Engineer: An aspartate on one of the target's helices sits among the binder's loops. The target is a bacterial DinB-like domain-containing protein and the binder a nanobody, each numbered sequentially along its chain.

Target: MKTRVNFLRELLIQAYEGSRWHSFKAAIKGLTPDEALWRPPGGYRGFRWADGSILRIIFHLGADKIVQIATAFGEGAIDWTAMEHRFKAMGGDLEAALQIAQEGHEAALDALAPLSDDDLGVERPYWGGGRMSTGDLFLMLAEHDFYHAGQIQYIRGLYAAQKEASA

Starting binder: QVQLQESGGGLVQAGGSLRLSCAGSGRMDEIKVMAWFRQAPGKEREFVSSISLTTGIKVYRDSVKGRFTIARDNAANAVYLQMNSLKPEDTAVYYCAAFNPRLNKEYWGQGTQVTVSS

Analyst: That is the target's D110, with L109, A113 and P114 nearby. Every structure and outcome here is computed, not measured. Each candidate is built on the best design so far and compared with it.

Engineer: The first candidate has T55I in CDR2 and P101S in CDR3. T55 rests on the target's E103 and A107, while P101 touches L109 and A113 and has a backbone hydrogen bond to R9. Do these swaps reduce predicted affinity?

Analyst: No, they raise it, and both carry forward. I55 keeps A107, S101 loses the R9 bond, and the binder's T54 gains one to D110. Isoleucine may suit the nonpolar A107, but neither swap is isolated.

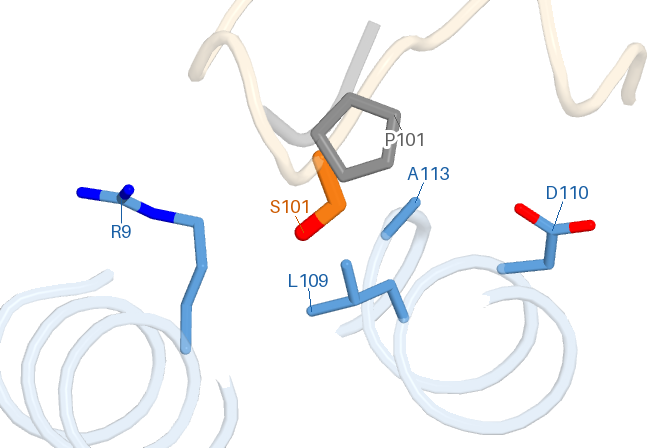
P101S near R9, L109, D110 and A113, with the old side chain gray, the new orange and target residues blue. Only one of the repeated predictions is pictured each time, with dashes for its possible hydrogen bonds; only those that persist from model to model count as bonds in the text.

Engineer: Are V33Y in CDR1 and N104Y in CDR3 favourable or unfavourable? V33 lies against the target's D110, and N104 against R9.

Analyst: Strongly unfavourable in the prediction. No reliable pose emerges, so crowding by the aromatic rings is only a guess.

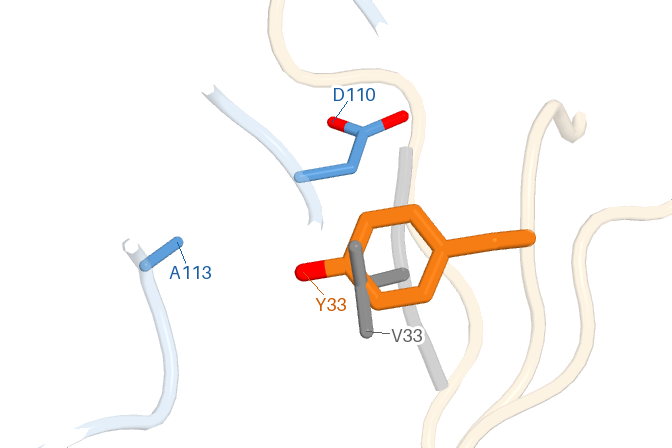
V33Y beside the target's D110 and A113.

Engineer: Say we make K32R in CDR1 and L103S in CDR3. K32 grazes the target's D110, and L103 has no lasting contact. Gain, loss or no real change?

Analyst: No real predicted change, so neither is kept. R32 forms salt bridges with the target's E106 and D110, but the binder's S101 leaves A113 and N104 leaves R9, perhaps cancelling the benefit.

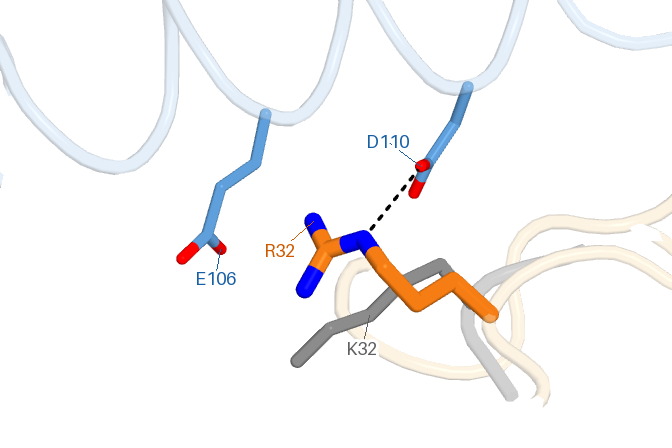
K32R with the target's E106 and D110.

Engineer: Does K32R with T54A impair binding? K32 still only brushes D110, while T54 in CDR2 touches the target's E106 and hydrogen-bonds to D110.

Analyst: Yes, modelled binding is impaired. R32 makes both salt bridges, but A54 hardly reaches D110, and S101 trades A113 for a bond to D110. In this setting, losing threonine's contacts may outweigh the gains.

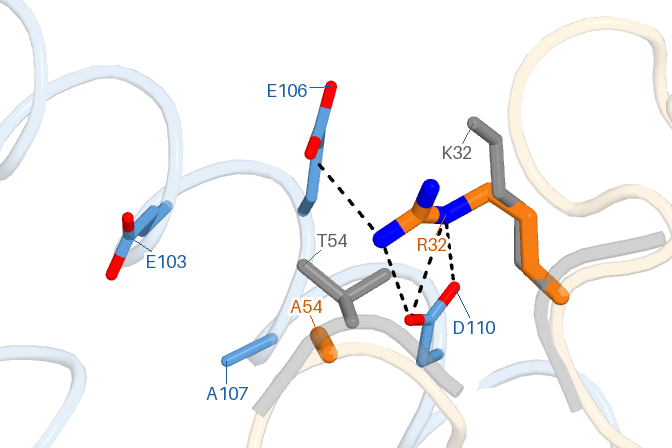
K32R and T54A near the target's E103, E106, A107 and D110.

Engineer: Do I55Y and R102K reduce affinity? I55 sits on the target's A107, and R102 in CDR3 pairs with E17 and leans on L109.

Analyst: Yes, predicted affinity falls sharply. The pose shifts, Y55 hydrogen-bonds to the target's E106, and K102 holds nothing steadily. Lysine keeps the charge but may lack the reach needed here, though the bulky tyrosine could also be responsible.

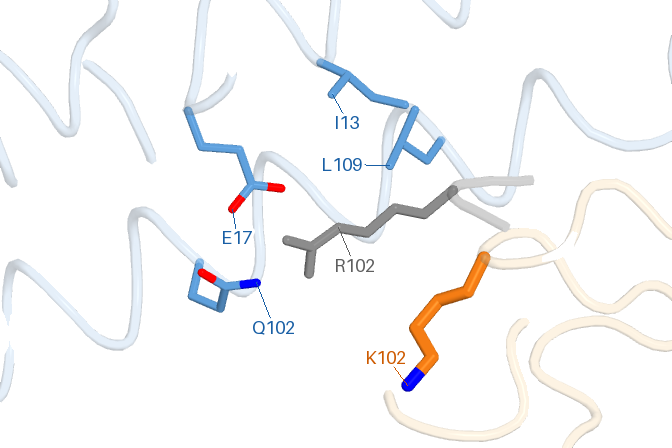
R102K with the target's I13, E17 and L109.

Engineer: How about V33I and I57S, favourable or unfavourable? V33 touches D110, and I57 in CDR2 nestles against the target's I69, A70 and I78.

Analyst: Very unfavourable as computed, with no trustworthy pose. Serine would leave that hydrophobic patch poorly covered, and isoleucine may crowd position 33, but both are inferences.

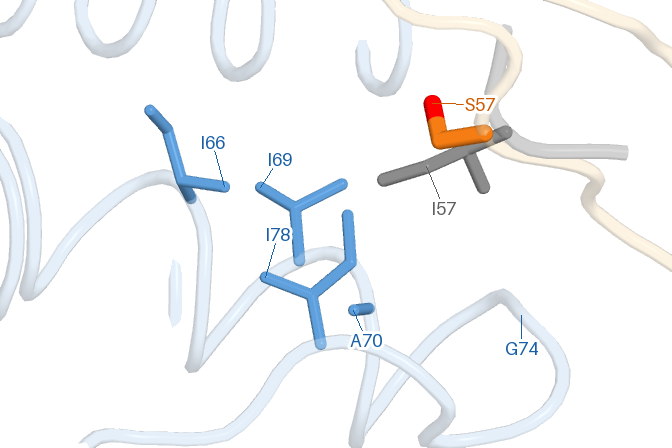
I57S by the target's I66, I69, A70 and I78.

Engineer: Suppose we put F99M and R102V into CDR3. F99 covers the target's A113 and P114, and R102 holds E17 and L109. Gain or loss?

Analyst: A predicted loss. M99 keeps both partners, while V102 has only a backbone bond to R9. The missing E17 salt bridge is a plausible cause, though methionine may contribute.

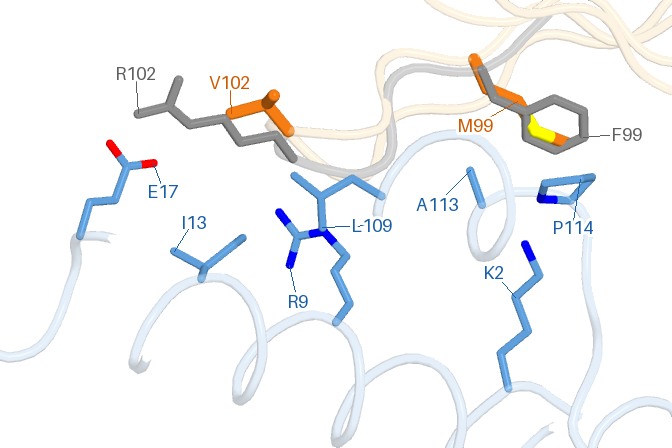
R102V and F99M with the target's R9, E17, A113 and P114.

Engineer: Do I57L, S101G and L103S impair binding? I57 contacts the target's I69, A70 and I78, S101 contacts L109 and A113, and L103 has no regular partner.

Analyst: No, predicted binding improves, and all three carry forward. L57 keeps only I69, G101 and S103 merely skim the target, and the binder's V33 gains A113. These contacts don't explain the improvement. Smaller residues may let CDR3 settle differently.

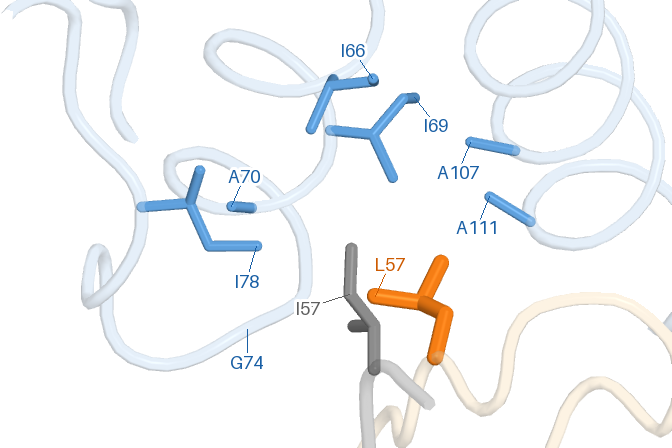
I57L among the target's I66, I69, A70 and I78.

Engineer: L57 now touches the target's I69, and S103 grazes R9. Do L57H and S103R reduce affinity?

Analyst: Yes, heavily in the prediction, and the pose is uncertain. Histidine may be too polar for the patch, and arginine could repel R9.

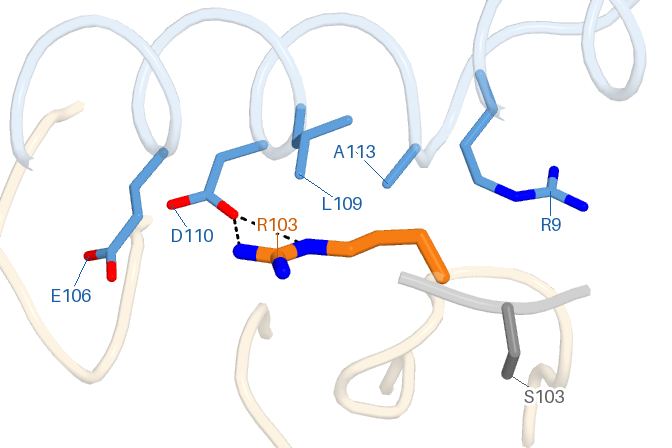
S103R near the target's R9, L109 and D110.

Engineer: Are V33Y, I55N and R102H favourable or unfavourable? V33 touches the target's D110 and A113, and I55 touches E103, E106 and A107. R102 rests on L109 and pairs with D110 in this design.

Analyst: Strongly unfavourable as modelled, with no dependable pose. Added bulk at 33, lost hydrophobicity at 55 or lost charge at 102 could each be responsible.

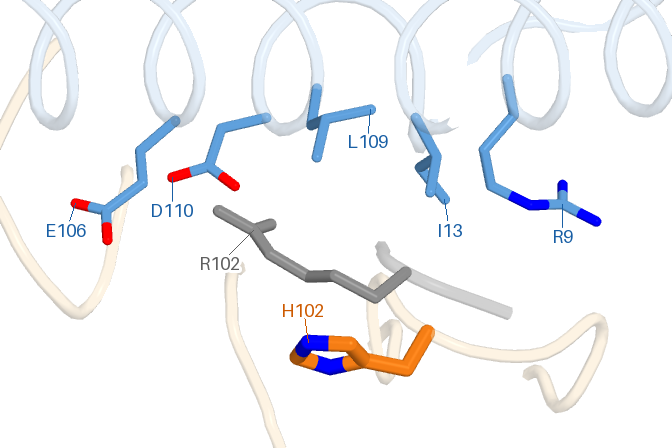
R102H, laid onto the earlier design's pose, near the target's R9, L109 and D110.

Engineer: Say we make A35L in CDR1 along with T54L. A35 just reaches the target's P114, and T54 hydrogen-bonds to D110. Gain, loss or no change?

Analyst: A computed loss. L35 meets P114, but the binder's framework F37 loses it, and V33 leaves D110 and A113. L54 trades the hydrogen bond for contact with the target's E103 and E106. The larger side chains may displace their neighbours.

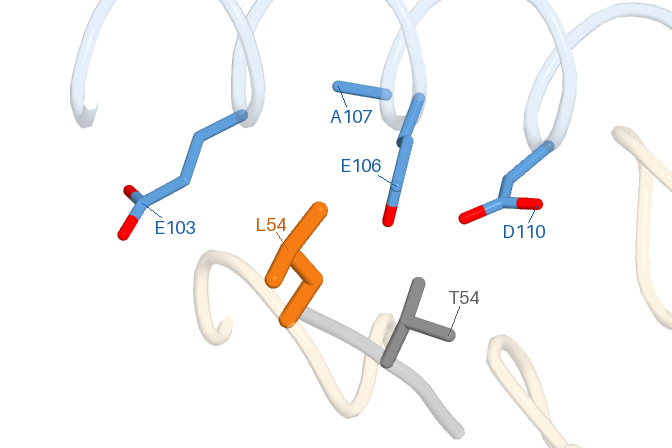
T54L with the target's E103, E106, A107 and D110.

Engineer: Do T54E and N104R impair binding? T54 bonds to the target's D110, and N104 lightly touches N6 and R9.

Analyst: Yes, predicted binding is badly impaired. E54 finds no stable contact on this acidic stretch, and R104 lies against the positive R9. Like charges probably repel at both places.

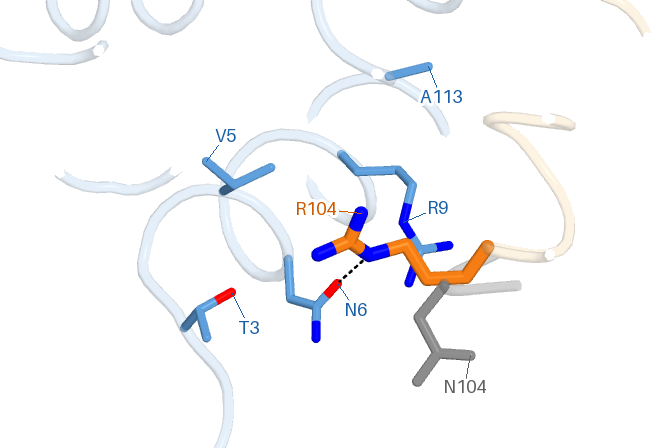
N104R beside the target's N6 and R9.

Engineer: Do A35T, S52G and F99Y reduce affinity? A35 grazes the target's P114, S52 in CDR2 hydrogen-bonds to D110, and F99 covers A113 and P114.

Analyst: Yes, the predicted drop is large. T35 meets P114 and Y99 keeps both partners, but G52 loses the bond and F37 again leaves P114. Lost support at D110 or added polarity around the proline could explain it.

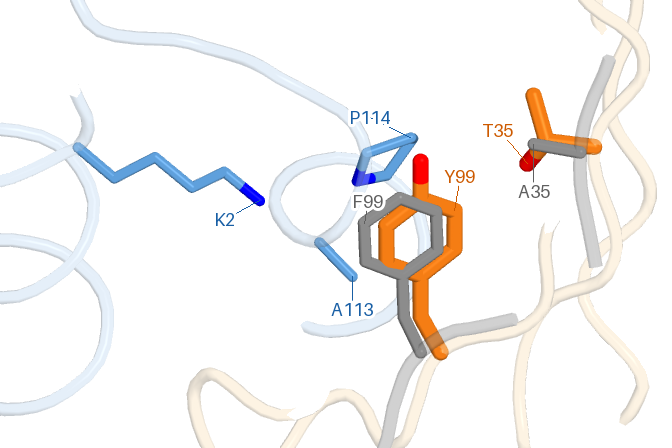
F99Y and A35T with the target's A113 and P114.

Engineer: Take K32R and T54A on the present best design. K32 brushes the target's D110, and T54 hydrogen-bonds to it. Favourable or unfavourable?

Analyst: Favourable in the prediction, and both carry forward. R32 bridges the target's E106 and D110. A54 now fits against E106 and A107 and bonds to D110 through its backbone, although S52 loses its bond. I55 gains I66 and I78, and L57 moves from I69 to F73. This pair did worse before, so the intervening swaps at 57, 101 and 103 seem to permit a different fit.

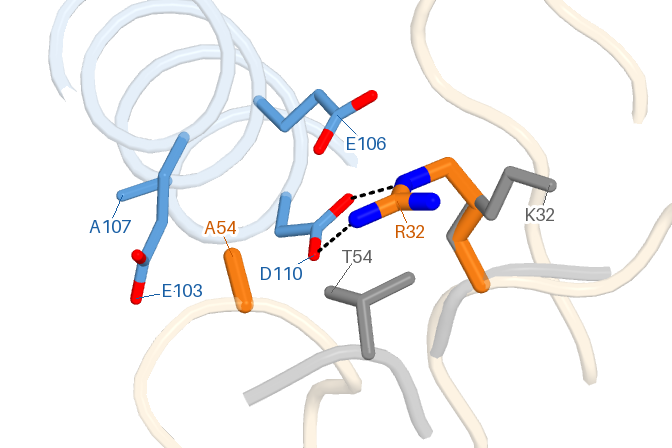
T54A and K32R, with the old binder laid onto the new pose, near the target's E106, A107 and D110.

Engineer: Suppose we make S52E, plus E106Q in the binder's CDR3. S52 lies against the target's D110, and the binder's E106 forms a salt bridge with K2. Gain or loss?

Analyst: A large predicted loss. E52 brings negative charge beside D110, Q106 lets go of K2, and A54 loses its hold on the helix. Repulsion and the broken salt bridge probably both matter.

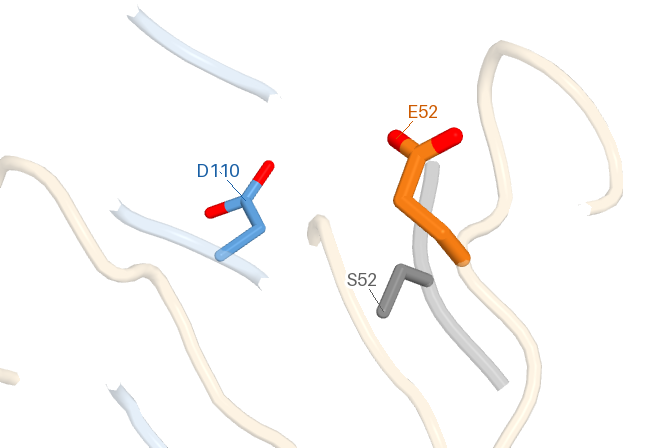
S52E beside the target's D110.

Engineer: Which design is best overall?

Analyst: The one with K32R, T54A, T55I, I57L, P101G and L103S. It is predicted to bind far better than the start, with a confidently modelled interface.

Final binder: QVQLQESGGGLVQAGGSLRLSCAGSGRMDEIRVMAWFRQAPGKEREFVSSISLAIGLKVYRDSVKGRFTIARDNAANAVYLQMNSLKPEDTAVYYCAAFNGRSNKEYWGQGTQVTVSS

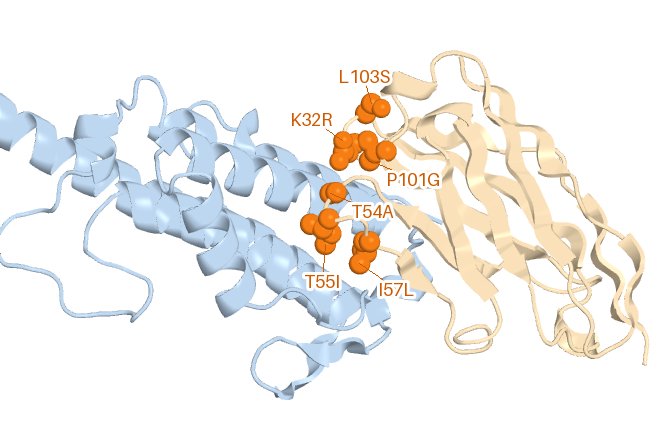
The final complex, target pale blue and binder pale orange, with side chains that differ from the start as orange spheres.

Engineer: What does this target want from a binder?

Analyst: The predictions favour meeting its acidic E106 and D110 with arginine at binder position 32 and small, uncharged residues at 33, 52 and 54, although R32 and A54 help only as a pair and in the later setting. They favour aliphatic side chains at 55 and 57, facing the target's I66, F73, I78 and A107, and F99 over A113 and P114. In CDR3 they favour small residues at 101 and 103, R102 for the target's E17, N104 for N6 and R9, and glutamate at 106 for K2.

They disfavour acids near D110, extra positive charge near R9, polar residues at 57 and larger ones at 33 or 35. Because the swaps come in groups, each preference for a single position remains an inference.